# Side-chain replacements in a minibinder against a methyltransferase DNA-binding domain

The target is a bacterial methylated-DNA-[protein]-cysteine S-methyltransferase DNA binding domain-containing protein.

Target sequence: MSAASAGAGDRFTPFEASVAAVLDALRPGEVVTYGEVAAEAGHPGAHRAVGRFLGLHDGFPWWRVVTSTGRLVPGHEVEQADRLAAEGVATGDGRVRPG

Starting binder: MSKKMTAAEERVDDRLILIGINLKRGNLKYAGEVFRELMAAGEVSEQDLIDFYNSLSPEEQERFIKVYREYLREAAQ

Here is the predicted structure of the unmutated complex.
């Protein structure tokens, strides 16, 4: 999933292409918030739109994105925590542990 | 600038994001749990809910209506 591939060229809006680029740049063990992704994509405050993007498009590292309080996705905590643990990120009680 | 979010606005957005993810996946139990948290906090506006609803796909909208009706049923008890 490169930025060009993630942008799916002709189908991503400029906003979506920017979000895809931010997400594709994440490395294993990096954890960001929805708000941080929005701000890095050039759209500070577009938190909900980042969540929408992750819900609409498979193939992005959704498990590396958490709420502002580090909360994992309810109903998916085990999978998310397992992926994070494989990357050296500790979790507990449905949240990432502070770095 | 009006884009600076308060902590309350950020909590609302965080919860709406988690609800949306669960609506997309069809996890109405977890969408409902987060929705109850959102409403119990008293921080979400009617306009926030309208905007959220309008951002959903038709399939997600149908699921949200089920979550919202269940919430209303419980609140009426």
């Amino acid at each position: 999933m490169s930025a060009a591939s993630a942008g799916a060229g002709d189908r991503f809006t400029p906003f979506e292409a920017s979000v895809a680029a931010v997400l594709d740049a994440l490395r294993p063990g990096e954890v960001v918030t929805y708000g941080e992704v929005a701000a890095e994509a050039g759209h500070p405050g577009a938190h909900r739109a980042v969540g929408r993007f992750l819900g609409l498009h498979d193939g992005f590292p959704w498990w590396r994105v958490v709420t502002s309080t580090g909360r994992l996705v309810p109903g998916h905590e085990v999978e998310q925590a397992d992926r994070l643990a494989a990357e050296g990120v500790a979790t507990g009680d449905g949240r990432v542990r502070p770095g | 600038m009006s884009k600076k979010m308060t902590a309350a606005e950020e909590r609302v957005d965080d919860r709406l994001i988690l609800i949306g993810i669960n609506l997309k996946r069809g996890n109405l139990k977890y969408a409902g749990e987060v929705f109850r948290e959102l409403m119990a906090a008293g921080e979400v506006s009617e306009q926030d809910l309208i905007d959220f609803y309008n951002s959903l796909s038709p399939e997600e909208q149908e699921r949200f209506i089920k979550v919202y009706r269940e919430y209303l049923r419980e609140a009426a008890q």

All structures and binding outcomes here are computed predictions, not measurements.

## Design 1

L16F/V34A makes predicted binding far weaker than in the starting binder, which remains the baseline. Originally, binder L16 in helix 1 rests against target R48, and binder V34 in helix 2 against target P74. The variant cannot be placed reliably, so lost packing from the smaller alanine is only a possible cause.

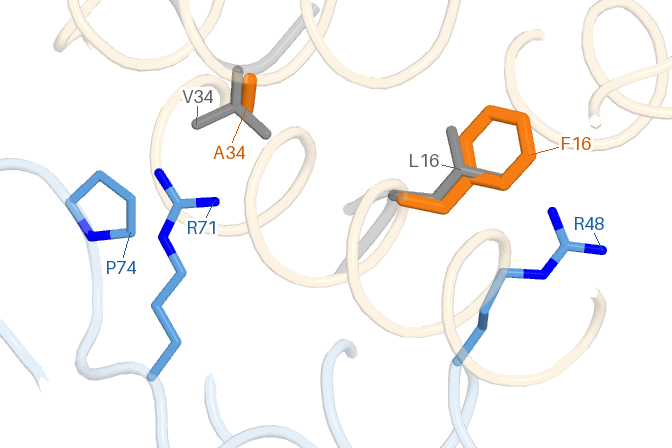
L16F/V34A near target R48, R71 and P74, with old side chains gray, new ones orange and target residues blue. Throughout, dashed lines are the polar contacts of just the one model drawn; the discussion ignores those that don't recur across predictions.

## Design 2

R15K/N27E comes out ahead in the prediction and becomes the baseline. Binder R15 lies near the like-charged target R71, whereas its lysine successor makes no lasting contact. In the binder's loop, E27 keeps the asparagine's hydrogen bond to target H76 and adds packing there. Binder E10 also engages target H47. Reduced repulsion, added packing or both may help.

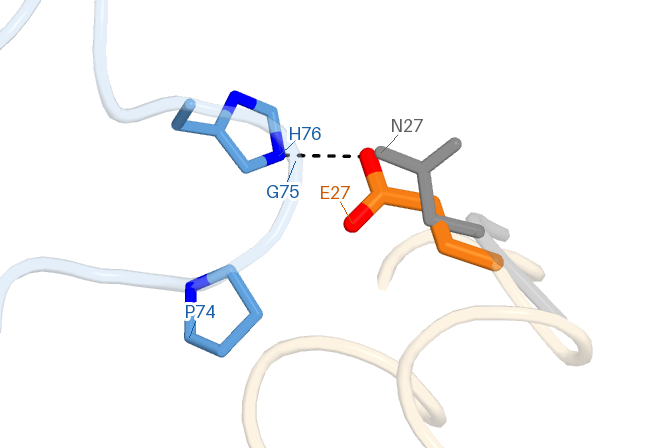
N27E beside target P74, G75 and H76.

## Design 3

With I21M/N22K, the design is expected to be a much weaker binder. In helix 1, methionine reaches target Y34 and G51 as well as V73, while lysine keeps the hydrogen bond to target P74's backbone. These local contacts do not explain the decline, though binder E10 loses target H47 and S68.

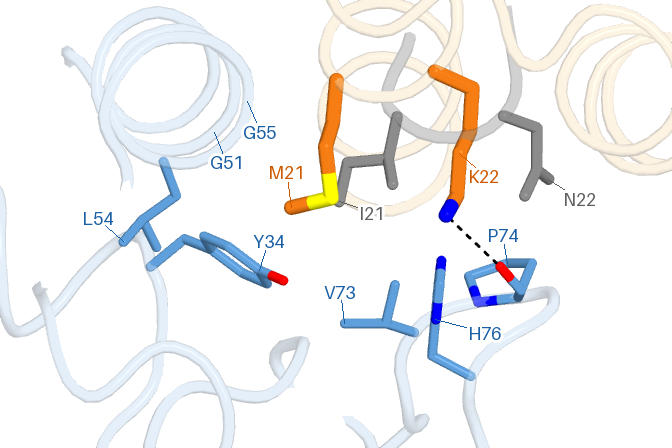
I21M/N22K with target Y34, G51, V73 and P74.

## Design 4

N22Q/E27S falls far behind the baseline in the prediction. Glutamine preserves the bond to target P74's backbone, but the short serine gives up both bonding and packing with target H76. That loss is a plausible cause, alongside binder E10 parting from target H47.

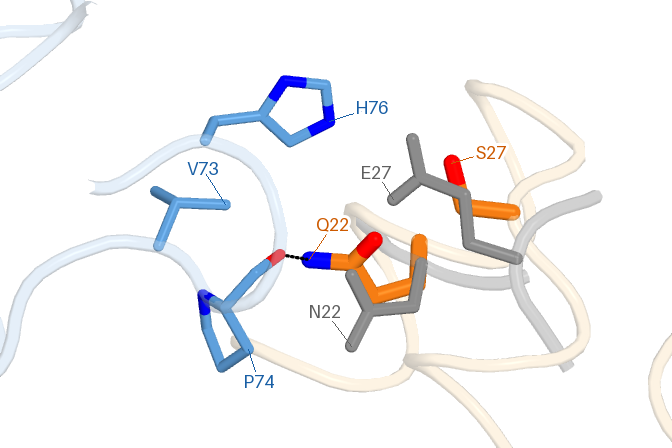
N22Q/E27S near target V73, P74 and H76.

## Design 5

D14L/D48E is predicted to impair binding severely. Binder D14 in helix 1 hydrogen-bonds to the backbone and side chain of target S68, while binder D48 in helix 3 only grazes target R48. No reliable bound arrangement emerges. Leucine's side chain cannot hydrogen-bond, making it the likelier cause.

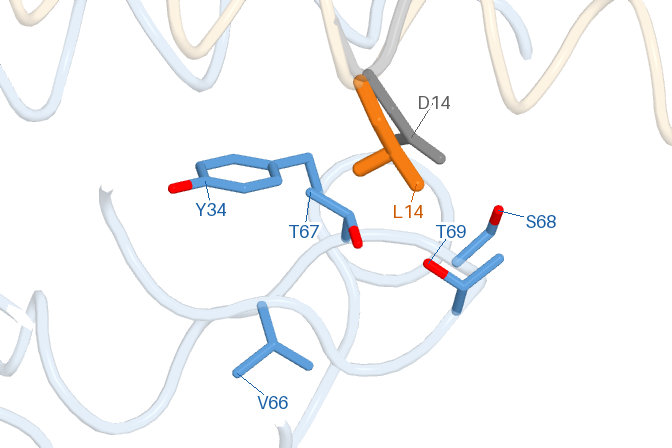
D14L overlaid on the baseline's pose, beside target T67, S68 and T69.

## Design 6

For F52Q/E60Q, predicted binding is weaker. Neutralizing binder E60 in helix 4 removes its salt bridge to target R52, which also loses a hydrogen bond from binder S55's backbone. Binder F52 hardly meets target R48, so its replacement might instead act through the binder's own packing.

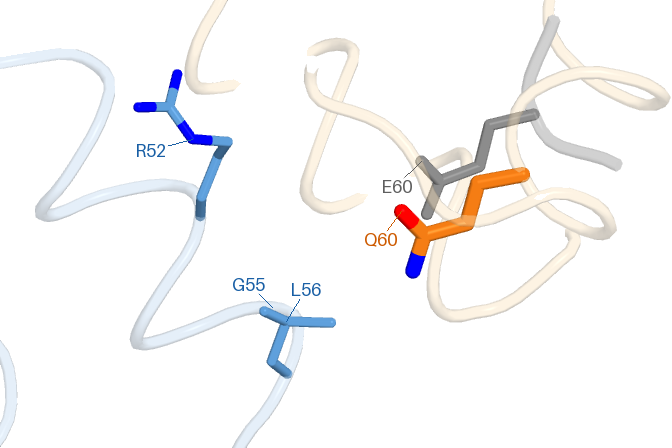
E60Q near target R52, G55 and L56.

## Design 7

M5A/Y30E comes out behind in the prediction. Shortening binder loop residue M5 removes packing against target G45 and H47. In helix 2, glutamate still touches target P74 and G75, but a charge probably suits that uncharged surface less than an aromatic ring does.

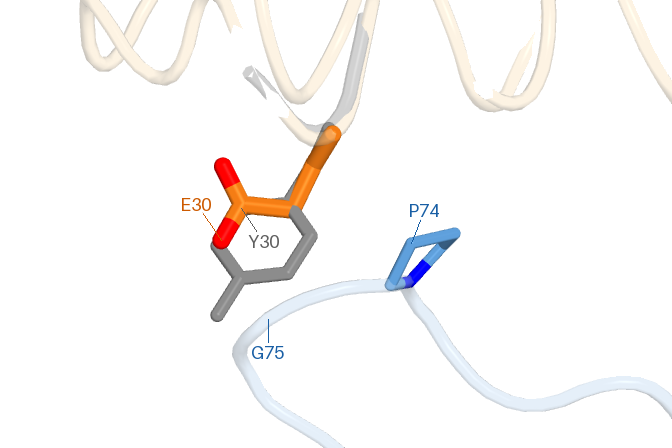
Y30E beside target P74 and G75.

## Design 8

K24V/R25K is predicted to improve binding, and joins R15K/N27E in the baseline. Late in helix 1, binder K24 touches target G55; valine covers target L56 too, a good match for a nonpolar side chain. Binder K25 gives up the arginine's hydrogen bond to target H76.

Elsewhere, binder I21 gains target Y34 and G51, and binder D13 takes over from E10 in bonding to target H47. Broader nonpolar packing may outweigh the lost bond, though neither replacement is tested alone.

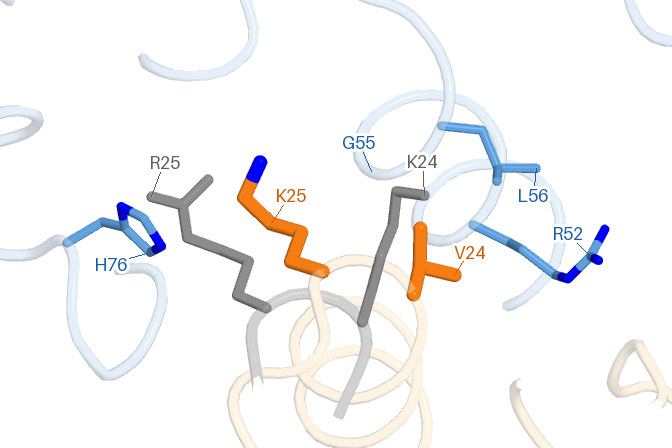
K24V/R25K with target R52, G55, L56 and H76.

## Design 9

N22H/S55N leaves predicted binding about the same and is not carried forward. Histidine retains the hydrogen bond to target P74's backbone, and binder position 55 in helix 3 only brushes target R52 with either side chain.

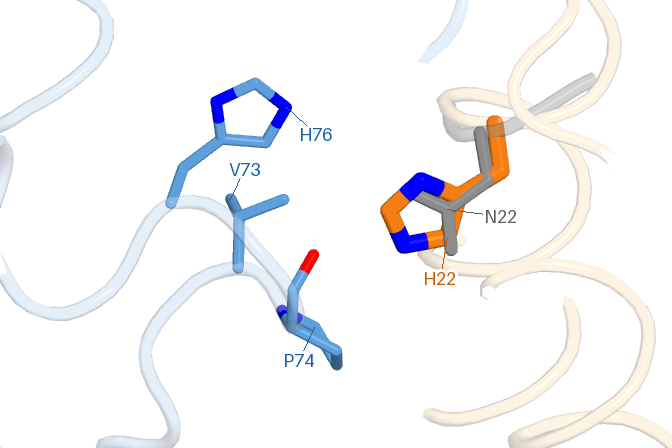
N22H near target V73, P74 and H76.

## Design 10

D14E/E37K is expected to give a weaker binder. The longer glutamate keeps the hydrogen bonds to target S68 and adds others to T69. In helix 2, however, reversing binder E37's charge removes its salt bridge to target R71, which may cost more than the new bonds return.

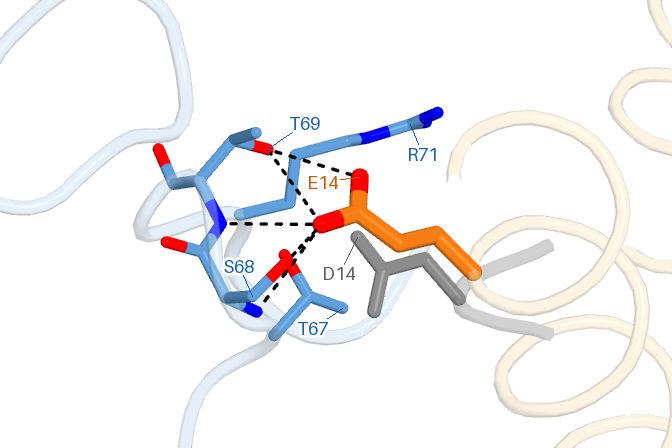
D14E with target T67, S68, T69 and R71.

## Design 11

Predicted binding is weaker with E27Y/F52Y. Binder Y27 lies against target H76 but lacks the glutamate's hydrogen bond, while binder position 52 stays at the fringe of target R48. The missing bond is the more evident candidate.

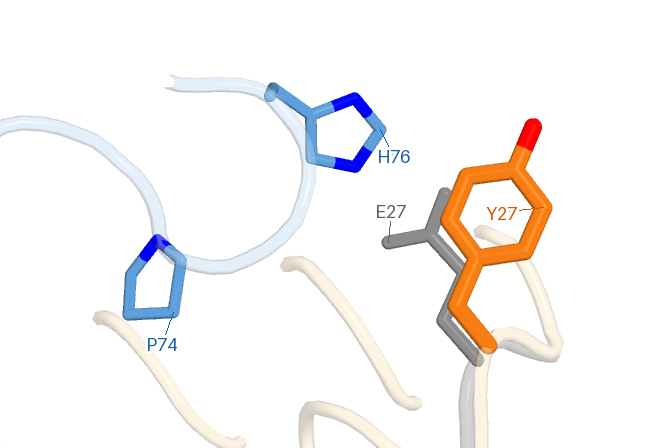
E27Y beside target P74 and H76.

## Design 12

I17E/I21S comes out far behind in the prediction. The baseline's two helix 1 isoleucines together cover target Y34, H47, R48, G51 and V73. A charged and a small polar side chain would probably dismantle this hydrophobic packing, although the variant has no dependable bound structure to inspect.

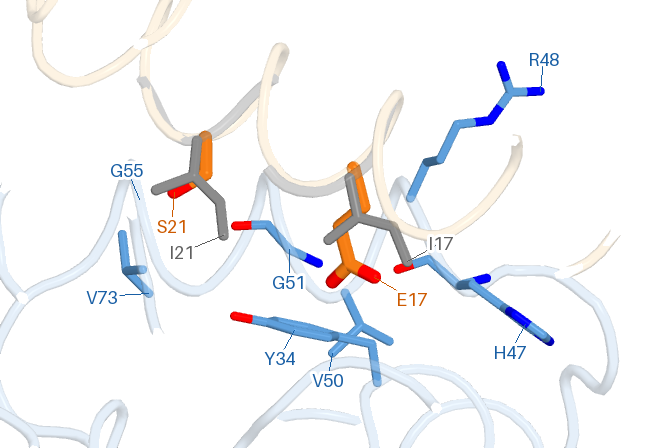
I17E/I21S overlaid on the baseline's pose, among target Y34, H47, R48, G51 and V73.

## Design 13

I17N/N22E is predicted to impair binding greatly. Binder N17 retains target R48 but loses Y34 and H47. Binder E22 loses the bond to target P74, consistent with a carboxylate having no hydrogen to donate to a backbone carbonyl. Either loss could contribute.

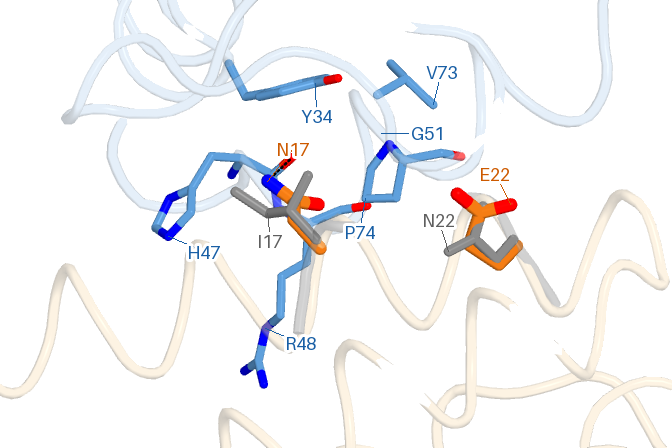
I17N/N22E with target Y34, H47, R48, V73 and P74.

## Design 14

With E27Y/V34I, the design is expected to be a weaker binder. Isoleucine keeps the valine's contact with target P74, and binder K25 gains a salt bridge to target D58. Tyrosine again forfeits the hydrogen bond to target H76, as in design 11, strengthening the inference that this bond matters.

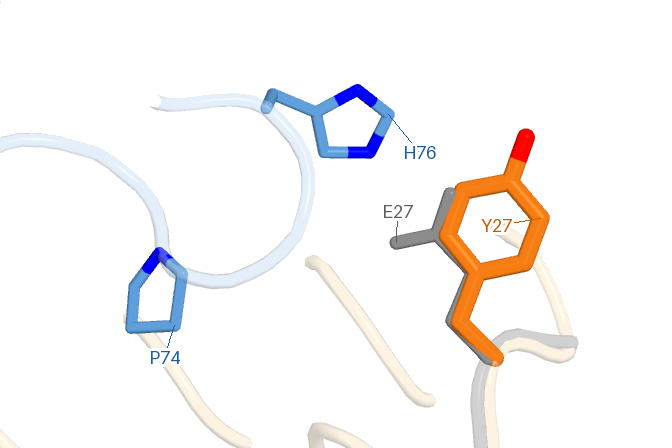
E27Y near target P74 and H76.

## Design 15

M5G/Y30F comes out roughly level in the prediction, so the baseline stays. Binder M5 by now only skims target H47, leaving little for glycine to lose. Phenylalanine covers target P74 and G75 as tyrosine does, suggesting that the hydroxyl is dispensable.

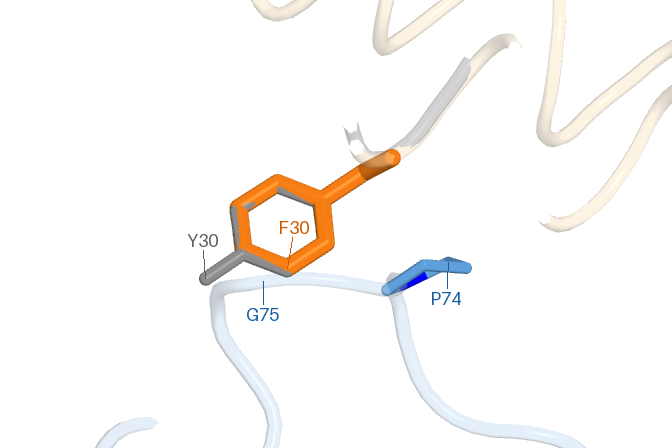
Y30F beside target P74 and G75.

## Design 16

V12I/E60M leaves predicted binding essentially unchanged and is not kept. Binder position 12 in helix 1 has no lasting target contact either way. Methionine removes the salt bridge to target R52, while binder V24 gains packing there. The bridge thus seems dispensable, so its loss alone may not explain design 6.

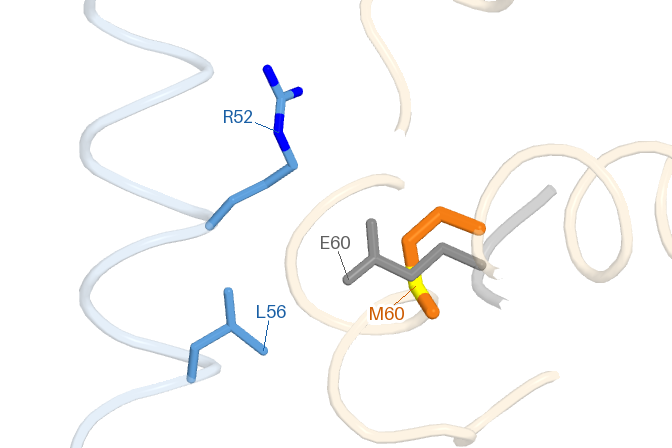
E60M near target R52 and L56.

## Design 17

L16F/E70Q is expected to bind about as well as the baseline, which stands. Phenylalanine rests against target R48 as leucine does, and binder position 70 in helix 4 makes no persistent contact. This points toward V34A as the problem in design 1, although the baseline has since changed.

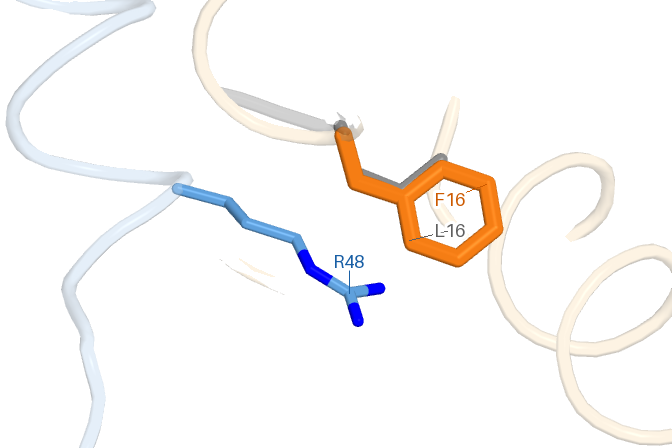
L16F beside target R48.

## Design 18

L16Q/I17W makes predicted binding far weaker. Both original side chains lean on target R48, with binder I17 also meeting target Y34 and H47. The variant's placement is uncertain. Tryptophan may be too bulky for this site, and the polar glutamine may add to the cost.

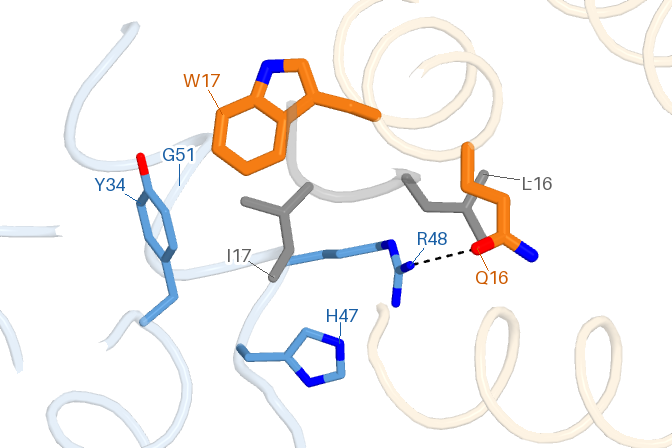
L16Q/I17W with target Y34, H47, R48 and G51.

## The resulting binder

Design 8 is the best overall. It carries R15K/K24V/R25K/N27E, its interface is modelled with confidence, and its predicted binding is far stronger than the starting binder's.

Final sequence: MSKKMTAAEERVDDKLILIGINLVKGELKYAGEVFRELMAAGEVSEQDLIDFYNSLSPEEQERFIKVYREYLREAAQ

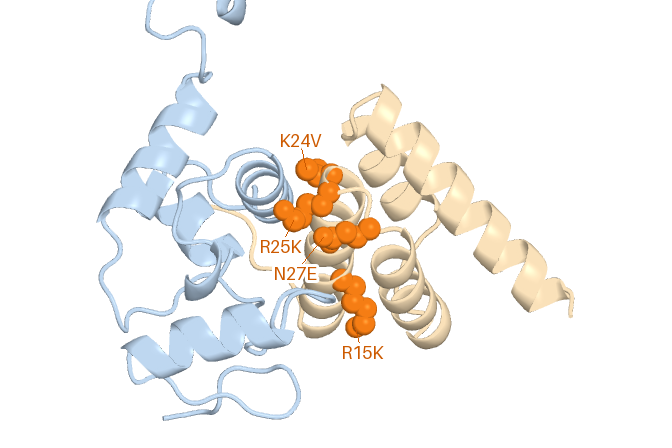
The final complex, with the target pale blue, the binder pale orange and side chains differing from the start as orange spheres.

## What this target wants

The predictions favor an interface carried by binder helix 1, although paired replacements make each position's role an inference. Medium-sized hydrophobic side chains suit its center: binder I17 and I21 around target Y34, binder L18 against target T67, R71 and P74, and binder V24 over target G55 and L56.

Around these, they favor specific polar partners: aspartate at binder position 14 for target S68, a donor such as asparagine or histidine at 22 for target P74's backbone, and glutamate at 27 for target H76. Binder D13 and E37 supply negative charges for target R48 and R71. An aromatic ring at binder position 30 and valine at 34 cover target P74.

Replacements to avoid, according to the predictions, include polar or very bulky residues at binder position 17, serine or methionine at 21, leucine at 14, serine or tyrosine at 27, glutamate at 30, and a charge reversal at 37. Phenylalanine at 16 and methionine at 60 appear tolerated.